Interviewer: What is the target, and where is the site?

Designer: It is protein OPG091 from monkeypox virus. The site spans helices, strands and loops, mixing leucines with polar and charged residues. Every structure and binding effect we discuss is computed rather than measured.

Interviewer: The target sequence is: MDPVNFIKTYAPRGSIIFINYAMSLTSHLNPSIEKHVGIYYGTLLSEHLVVESTYRKGVRIVPLDRFFEGYLSAKVYMLENIQVMKIAADMSLTLLGIPYGFGHDRMYCFKLVAECYKNAGIDTSSKRILGKDIFLSQNFTDDNRWIKIYDSNNLTFWQIDYLKG

The starting binder, a nanobody, is: EVQLVESGGGLVQPGRSLTLSCAASGFTFGPPYMGWYRQAPGKQRELVAAIVNERTFYADSVKGRFTISRDNAKNSIYLQMNSLRPEDTALYYCALLDKDDDDPDGYWKLYWGQGTQVTVSS

Predicted starting complex, target first:
């Protein structure tokens, strides 16, 4: 099952989507294969939408199909508490329009997700890089609160029991 | 075309109250997001309060003093501002999320009103 159809069918609002594609502004700061992340908002006018932060556009909301353009691999994670996820999804819309970057008034892709979930009561650990606290993909994927529900590199992997929200 | 009209701004003394109103029209979908932002001279525009679906969000600086509300029948949101401080002085903008019909990529964007001035001074 491709990742778009999986997300439309099974992913709760607030699921986080890690994507690798050919170019990423965070590739030299993030040694893992997860180069970009978005938060699954859910549907508006029957369109499935993702909130992301990109170098050129900052924090924006885009169709799920557009989010996946040019992807090489994808992983989807969720939390056990669906209500926390709904809060974080709603919070993501309050961040629209913030420019991309690493300054305190800026929002890079992993920081976007960390901020949405901090408001919902989930604190994300950070890595200390050159004297600064930076969020990377490992701060989510190595945190055992985050449950992997999809992996494009293992098409038989999923955990349906967490999708009964 | 989306239109947002703010009203209710003015000059008030510290500790007083104001109510801002924003009437929306021309949107293509009942908006999932409406919010109040403010911009003081020389500063970046910042979120004050928002309604996302049925959930409200507030900036820390206004929590407990400001209340956002919505009247869906009038397509309007309101901002009740109590215990006003000089640092609340700003141009206040209403924002609404709607589909960008001119974007071939199908993106959604925030639409903005012209703003209403709130000045808090003794």
């Amino acid at each position: 099952m491709d990742p778009v159809n999986f997300i439309k069918t099974y992913a709760p609002r607030g699921s986080i989507i890690f994507i690798n594609y050919a170019m990423s502004l965070t590739s030299h700061l993030n040694p893992s294969i997860e180069k970009h992340v978005g938060i699954y908002y859910g549907t508006l006018l029957s369109e499935h939408l993702v909130v992301e932060s990109t170098y050129r556009k900052g924090v924006r909301i885009v169709p799920l199909d557009r989010f996946f353009e040019g992807y090489l691999s994808a992983k989807v994670y969720m939390l056990e508490n669906i209500q926390v996820m709904k809060i974080a999804a709603d919070m993501s819309l309050t961040l629209l329009g913030i420019p991309y970057g690493f300054g305190h008034d800026r929002m890079y892709c992993f920081k976007l997700v960390a901020e949405c979930y901090k408001n919902a009561g989930i604190d994300t650990s950070s890595k200390r890089i050159l004297g600064k606290d930076i969020f990377l993909s490992q701060n989510f994927t190595d945190d055992n609160r985050w449950i992997k529900i999809y992996d494009s590199n293992n098409l038989t992997f999923w955990q349906i029991d967490y999708l009964k929200g | 075309e989306v239109q947002l009209v703010e009203s209710g701004g003015g000059l008030v003394q510290p500790g007083r109250s104001l109510t801002l109103s924003c009437a929306a029209s021309g949107f293509t979908f009942g908006p999932p997001y409406m919010g109040w932002y403010r911009q003081a001279p020389g500063k970046q525009r910042e979120l004050v309060a928002a309604i996302v679906n049925e959930r409200t969000f507030y900036a820390d600086s206004v929590k407990g003093r400001f209340t956002i509300s919505r009247d869906n029948a009038k397509n309007s949101i309101y901002l009740q501002m109590n215990s006003l401080r000089p640092e609340d002085t700003a141009l206040y903008y209403c924002a609404l999320l709607d589909k960008d019909d001119d974007d071939p990529d199908g993106y959604w964007k925030l639409y903005w009103g012209q703003g209403t001035q709130v000045t808090v001074s003794s």

Numbering runs sequentially along each chain, without an antibody scheme. Is the binder weaker or stronger with Pro32 to Tyr, in its CDR1 loop?

Designer: Weaker, the predictions say. Proline rests against target Leu44, and tyrosine also reaches Leu45. But binder Phe29 loses Leu44 and binder Asn53 loses its hydrogen bond to target Tyr41, which may outweigh the gain. The start remains the running best.

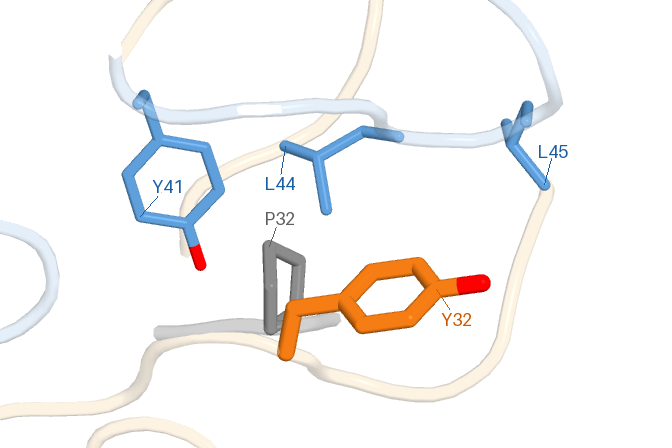
Pro32 to Tyr, with the old side chain gray, the new one orange, and target Tyr41, Leu44 and Leu45 blue. In every panel, a dashed line is a polar contact in that particular model; the text follows the consensus of the predictions, so the two can differ.

Interviewer: Take Tyr33 to Met in CDR1, Asn53 to Asp in CDR2 and Gly106 to Asp in CDR3 together. Beneficial, detrimental or neutral?

Designer: Beneficial, as modelled, and all three join the running best. Met33 keeps target Leu93 but lets go of Thr94. Asp53 gives up hydrogen bonds to target Tyr41 and Asp90, and the new aspartates sit near like charges, target Asp90 and Glu47. These contacts don't explain the gain, and this trial cannot credit any one mutation.

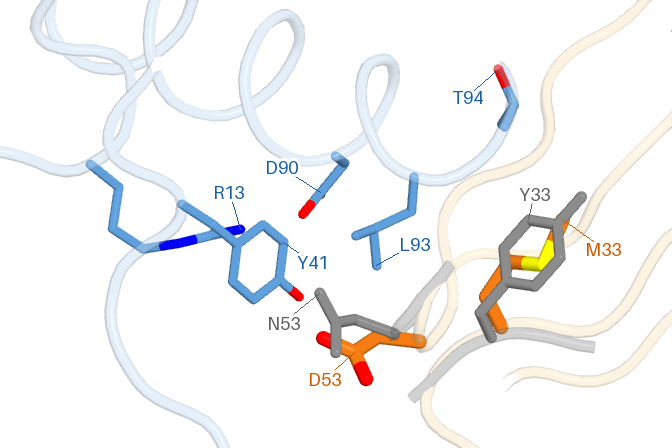
Tyr33 to Met and Asn53 to Asp, with target Tyr41, Asp90, Leu93 and Thr94.

Interviewer: What would you anticipate from Arg55 to Met, in CDR2?

Designer: A decline in predicted binding. Both side chains lie against target Ile87, but only arginine forms a salt bridge with target Asp90. Hydrophobic contact alone seems a poor substitute beside that acid.

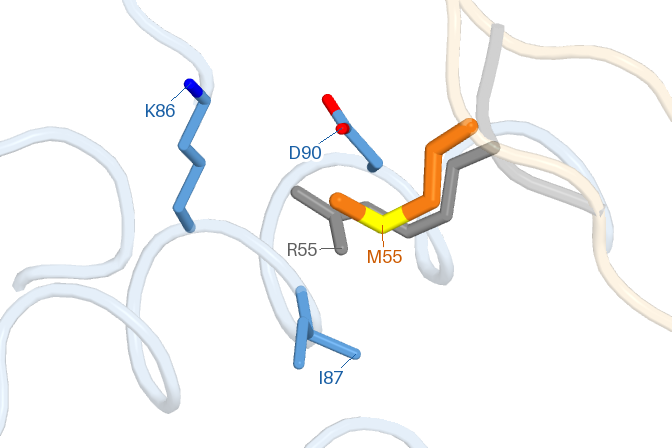
Arg55 to Met, with target Lys86, Ile87 and Asp90.

Interviewer: Weaker or stronger with Met33 to Tyr, restoring the original residue?

Designer: Predicted to be weaker. Tyrosine keeps target Leu93 and regains Thr94, while binder Phe57 loses target Asn119. The cause is unclear, but this isolates one of the three earlier mutations: methionine is preferred in this background, and it stays.

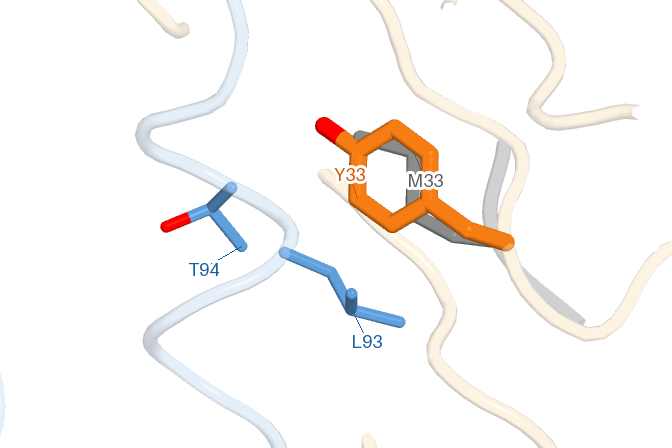
Met33 to Tyr, with target Leu93 and Thr94.

Interviewer: How would you label Phe57 to Tyr, in CDR2?

Designer: Detrimental, by the predictions. Phenylalanine nestles among target Ile87, Asp90, Met91, Thr94 and Asn119. Tyrosine adds a hydrogen bond to Asp90 but leaves Thr94 and Asn119. Accommodating the hydroxyl may pull the ring out of its seat.

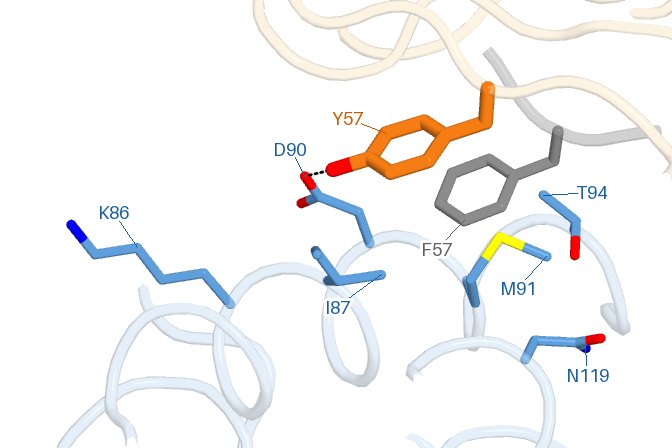
Phe57 to Tyr, with target Ile87, Asp90, Met91, Thr94 and Asn119.

Interviewer: What would you expect of Val52 to Ile, also in CDR2?

Designer: A computed decline. Either residue meets target Asp90 and Leu93, so the extra carbon finds no new partner. Meanwhile binder Phe57 loses target Thr94 and Asn119, suggesting that the added bulk disturbs nearby packing.

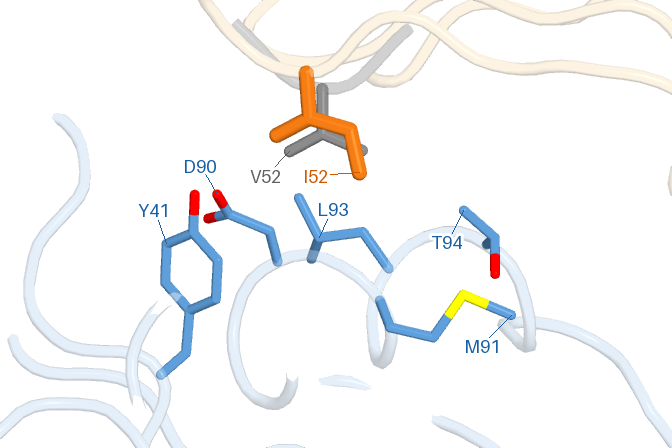
Val52 to Ile, with target Asp90, Leu93 and Thr94.

Interviewer: Is binding weaker or stronger with Ala50 to Leu, in the same loop?

Designer: Weaker, as modelled. Alanine only grazes target Thr94, whereas leucine presses against Leu93 and Thr94. However, the binder's framework Tyr37 loses its hydrogen bond to the Thr94 backbone. A small residue may be what lets the surfaces approach closely.

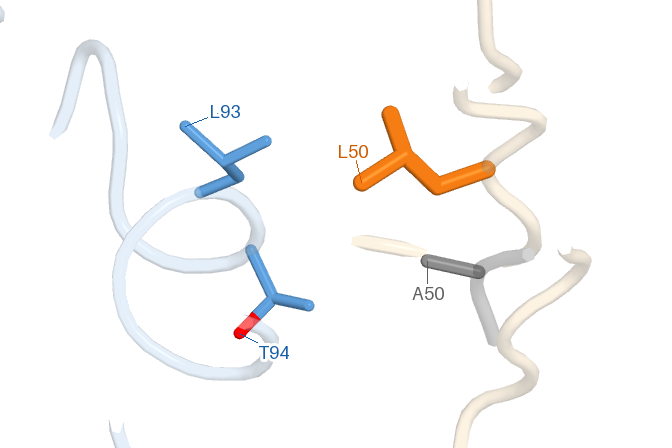
Ala50 to Leu, with target Leu93 and Thr94.

Interviewer: Is Arg55 to Lys beneficial, detrimental or neutral?

Designer: Predicted to be detrimental. Lysine preserves the salt bridge to target Asp90 but loses Ile87, the reverse of methionine's trade. Arginine probably suits this helix because it supplies both charge and packing.

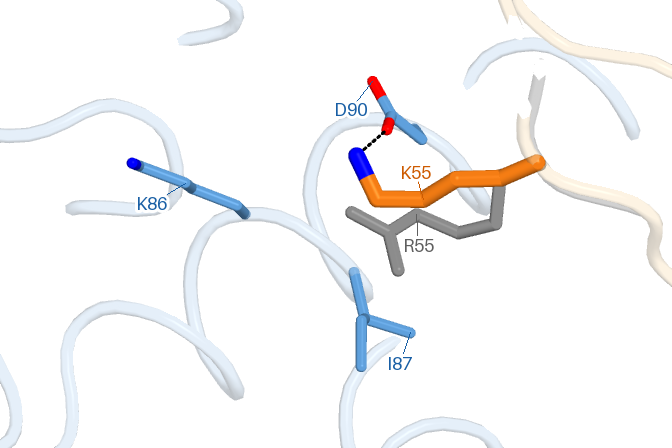
Arg55 to Lys, with target Lys86, Ile87 and Asp90.

Interviewer: What outcome would you anticipate for Asp101 to Val, in CDR3?

Designer: A predicted improvement, so Val101 enters the running best. Neither residue makes a lasting contact with the target, so the interface offers no explanation. Removing a charge from this very acidic loop might alter its shape, but that is conjecture.

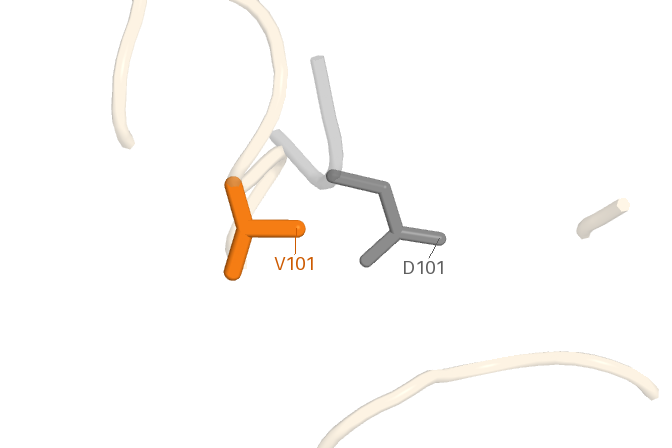
Asp101 to Val, with no target residue near enough to draw.

Interviewer: Weaker or stronger with Asp105 to Tyr, Tyr107 to Asn and Trp108 to Val, all in CDR3?

Designer: Far weaker in the prediction. Beforehand, binder Asp105 has a backbone hydrogen bond with target Arg66, Tyr107 bonds to target Glu47, and Trp108 covers target Leu44, Leu45, Leu49 and Ile61. Afterwards, the binder cannot be placed reliably. Losing the large ring over that hydrophobic patch is a plausible cause, though the mutations aren't separated.

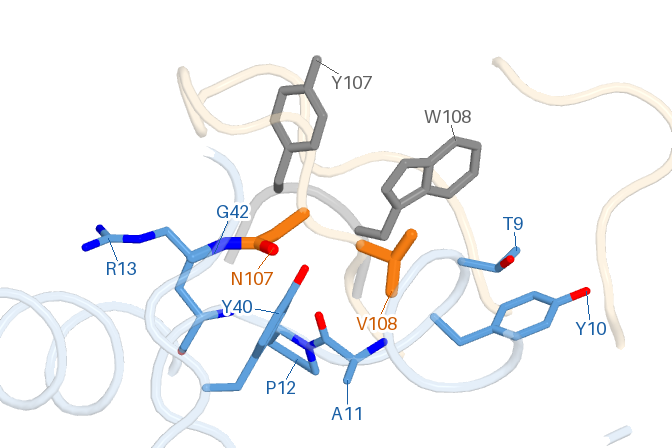
Trp108 to Val and Tyr107 to Asn, with the old binder overlaid on the new pose near target Tyr10, Pro12, Arg13 and Tyr40.

Interviewer: Which label fits Pro32 to Tyr, Met33 to Tyr and Trp108 to Phe together?

Designer: Strongly detrimental, as computed. Tyr32 hydrogen-bonds to target Tyr41, Tyr33 adds target Thr94, and Phe108 touches the same hydrophobic patch as tryptophan. Yet binder Leu97 loses target Leu93 and Leu96, and binder Lys99 loses its salt bridge to target Glu47. Tyr33 is already disfavored alone, so we can't simply blame the smaller ring.

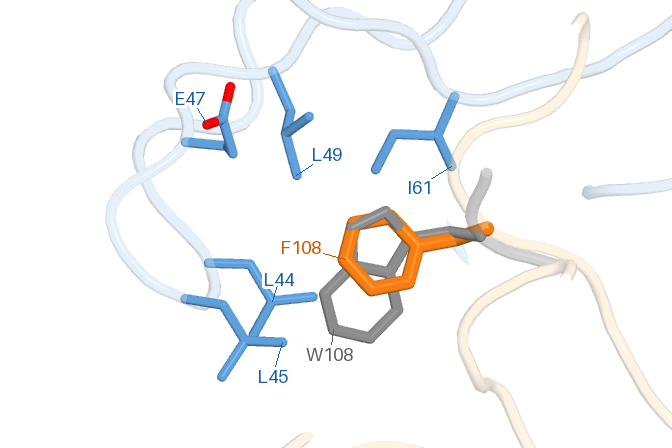
Trp108 to Phe, with target Leu44, Leu45, Glu47, Leu49 and Ile61.

Interviewer: What would you expect from Pro32 to Tyr alone, on the present running best?

Designer: An improvement in modelled binding, and it is carried forward. Tyrosine keeps proline's contact with target Leu44 and adds packing and a hydrogen bond with Tyr41. Binder Phe29 regains Leu44, although binder Leu97 loses its contacts. The same mutation hurts the starting design, where that hydrogen bond doesn't form, so its value appears to depend on the surrounding residues.

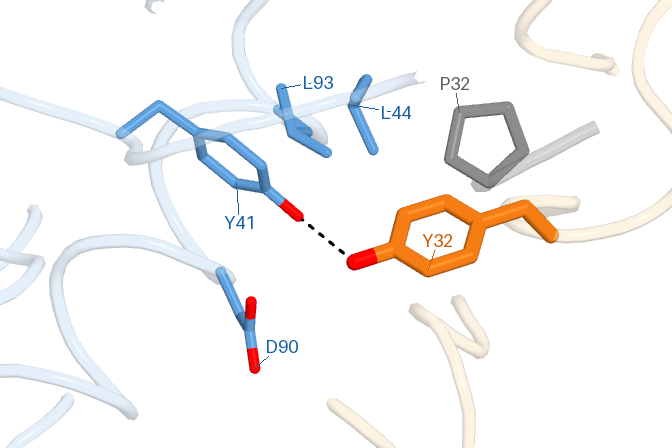
Pro32 to Tyr, with target Tyr41, Leu44, Asp90 and Leu93.

Interviewer: Does Phe29 to Ser, in CDR1, make binding weaker or stronger?

Designer: Weaker, by prediction. Phenylalanine lies across target Leu44 and Leu45, while serine scarcely reaches Leu45. A small polar side chain presumably leaves those greasy residues poorly covered.

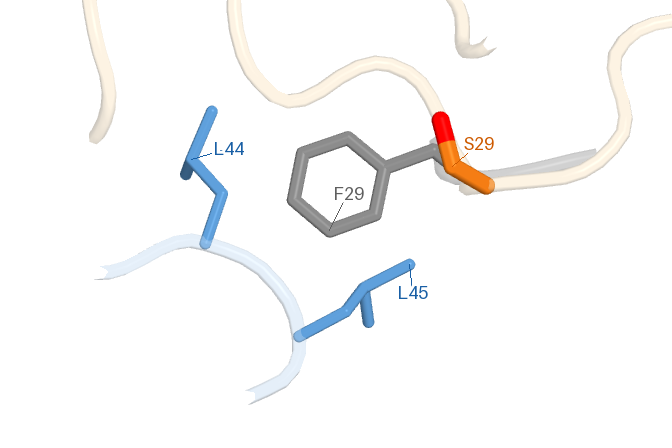
Phe29 to Ser, with target Leu44 and Leu45.

Interviewer: Beneficial, detrimental or neutral for Val52 to Phe?

Designer: Highly detrimental in the model. Valine here touches target Asp90, and phenylalanine extends to Met91 and Leu93. But binder Tyr32 loses its bond to target Tyr41, and binder Phe57 loses Asp90. Together with the isoleucine result, this suggests a tight space where more bulk costs more.

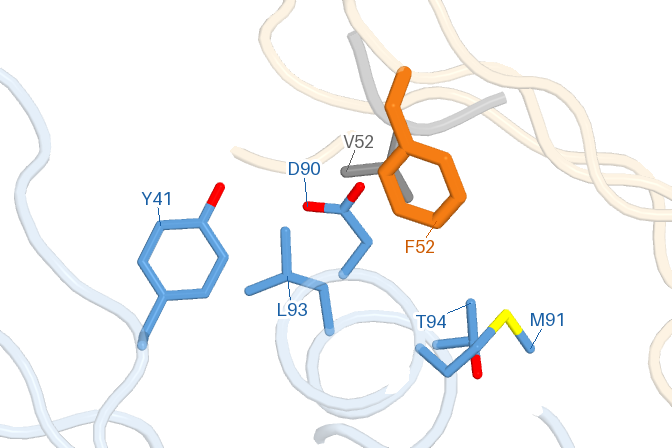
Val52 to Phe, with target Tyr41, Asp90, Met91 and Leu93.

Interviewer: What do you anticipate for Phe57 to Lys?

Designer: A large predicted decline. Lysine still reaches target Met91, Thr94 and Asn119, even hydrogen-bonding to Asn119, but loses Asp90. The bond between binder Tyr32 and target Tyr41 also goes. A flexible, charged chain probably cannot fill this spot as a flat ring does.

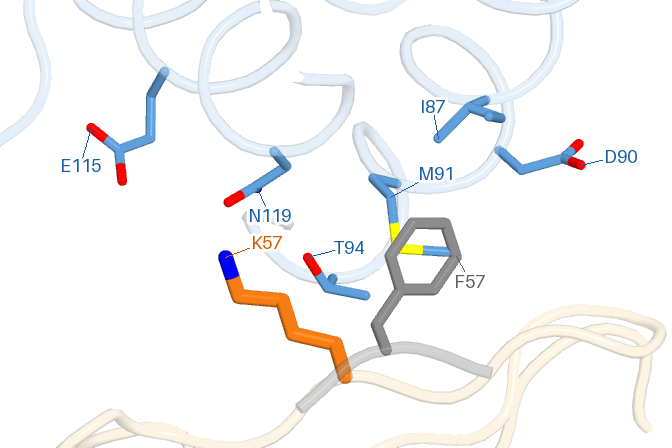
Phe57 to Lys, with target Asp90, Met91, Thr94 and Asn119.

Interviewer: Weaker or stronger with Pro104 to Asp, in CDR3?

Designer: Neither, with predicted binding about the same. Proline has no stable target contact. Aspartate gains a backbone hydrogen bond with target Arg66 while binder Tyr107 loses its own bond to that residue, so the changes may cancel. The running best keeps proline.

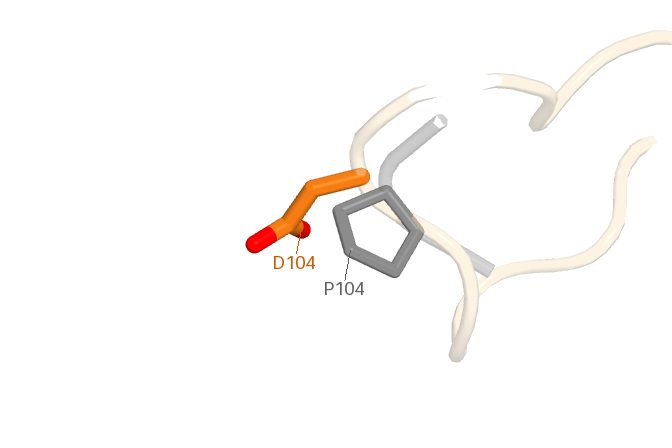
Pro104 to Asp, with no target residue near enough to draw.

Interviewer: How would you classify Ala50 to Thr?

Designer: As detrimental to computed binding. Threonine makes fuller contact with target Thr94 than alanine does, but binder Met33 loses its hold there. With leucine also disfavored, crowding seems a likelier problem than polarity.

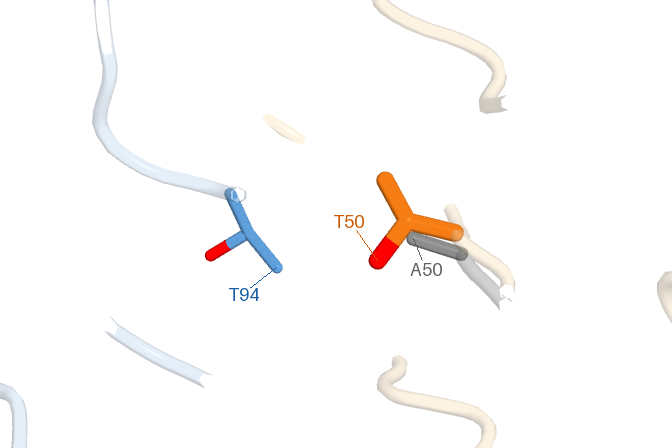
Ala50 to Thr, with target Thr94.

Interviewer: What outcome would you expect from Phe57 to Trp?

Designer: A steep decline, as modelled. The larger ring keeps target Asp90 and Met91 and picks up Ile87, but leaves Thr94 and Asn119, as tyrosine does. All three replacements fare worse, suggesting that both the size and the nonpolar character of phenylalanine matter.

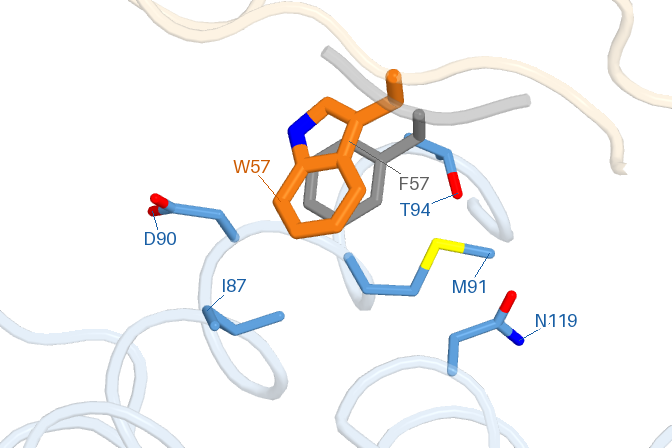
Phe57 to Trp, with target Ile87, Asp90, Met91, Thr94 and Asn119.

Interviewer: Is the binder weaker or stronger with Tyr32 to Ile?

Designer: Predicted to be weaker. Isoleucine retains target Leu44 but neither touches nor hydrogen-bonds to Tyr41. That supports the idea that tyrosine earns its place when it can engage Tyr41.

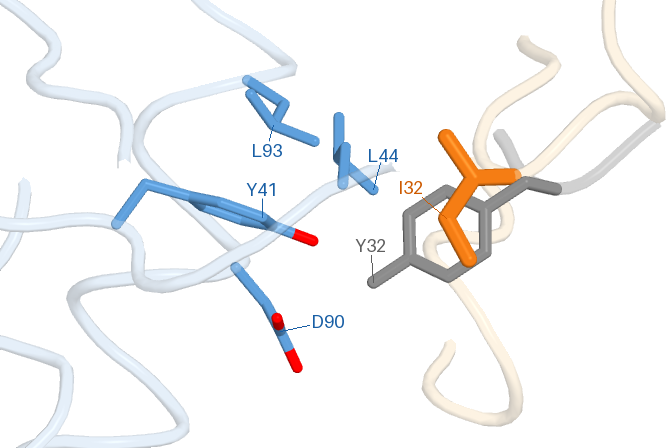
Tyr32 to Ile, with target Tyr41, Leu44, Asp90 and Leu93.

Interviewer: Which design is best overall?

Designer: The one carrying Pro32 to Tyr, Tyr33 to Met, Asn53 to Asp, Asp101 to Val and Gly106 to Asp. Its predicted binding is far better than the starting design's, and its interface is modelled with confidence.

Its sequence is: EVQLVESGGGLVQPGRSLTLSCAASGFTFGPYMMGWYRQAPGKQRELVAAIVDERTFYADSVKGRFTISRDNAKNSIYLQMNSLRPEDTALYYCALLDKDVDDPDDYWKLYWGQGTQVTVSS

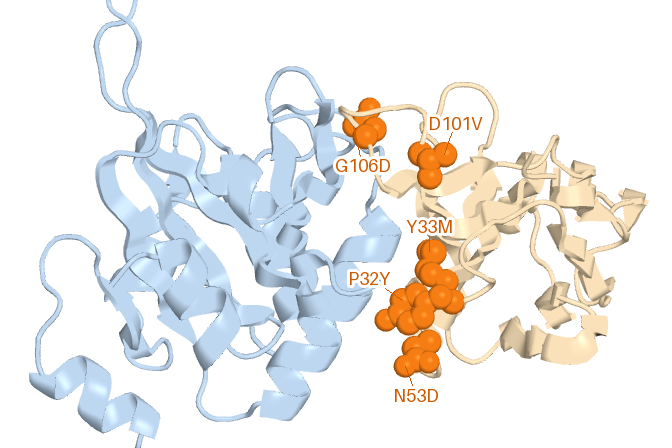
The whole final complex, with the target pale blue, the binder pale orange and the side chains that differ from the start as orange spheres.

Interviewer: So what does this target want from a binder?

Designer: The predictions favor aromatic cover for the target's hydrophobic patch. Binder Phe29 lies over Leu44 and Leu45, and binder Trp108 spans those plus Leu49 and Ile61, although it is never mutated alone. Binder Tyr32 helps where it can hydrogen-bond to target Tyr41, and methionine is preferred to tyrosine at position 33.

Along the target helix bearing Asp90 and Thr94, they favor a plain phenyl ring at binder position 57 and arginine at 55, for its salt bridge and packing together. Binder Lys99 pairs with target Glu47 and binder Tyr37 bonds to the Thr94 backbone, though neither is tested directly. Binder Val101 helps for reasons the contacts don't reveal.

The predictions disfavor enlarging binder Ala50 or Val52, swapping out Arg55 or Phe57 even for close relatives, shrinking Phe29, and replacing Asp105, Tyr107 and Trp108 together. On this surface, a new contact often comes at the expense of an existing one, so judge each mutation by what its neighbors lose as well.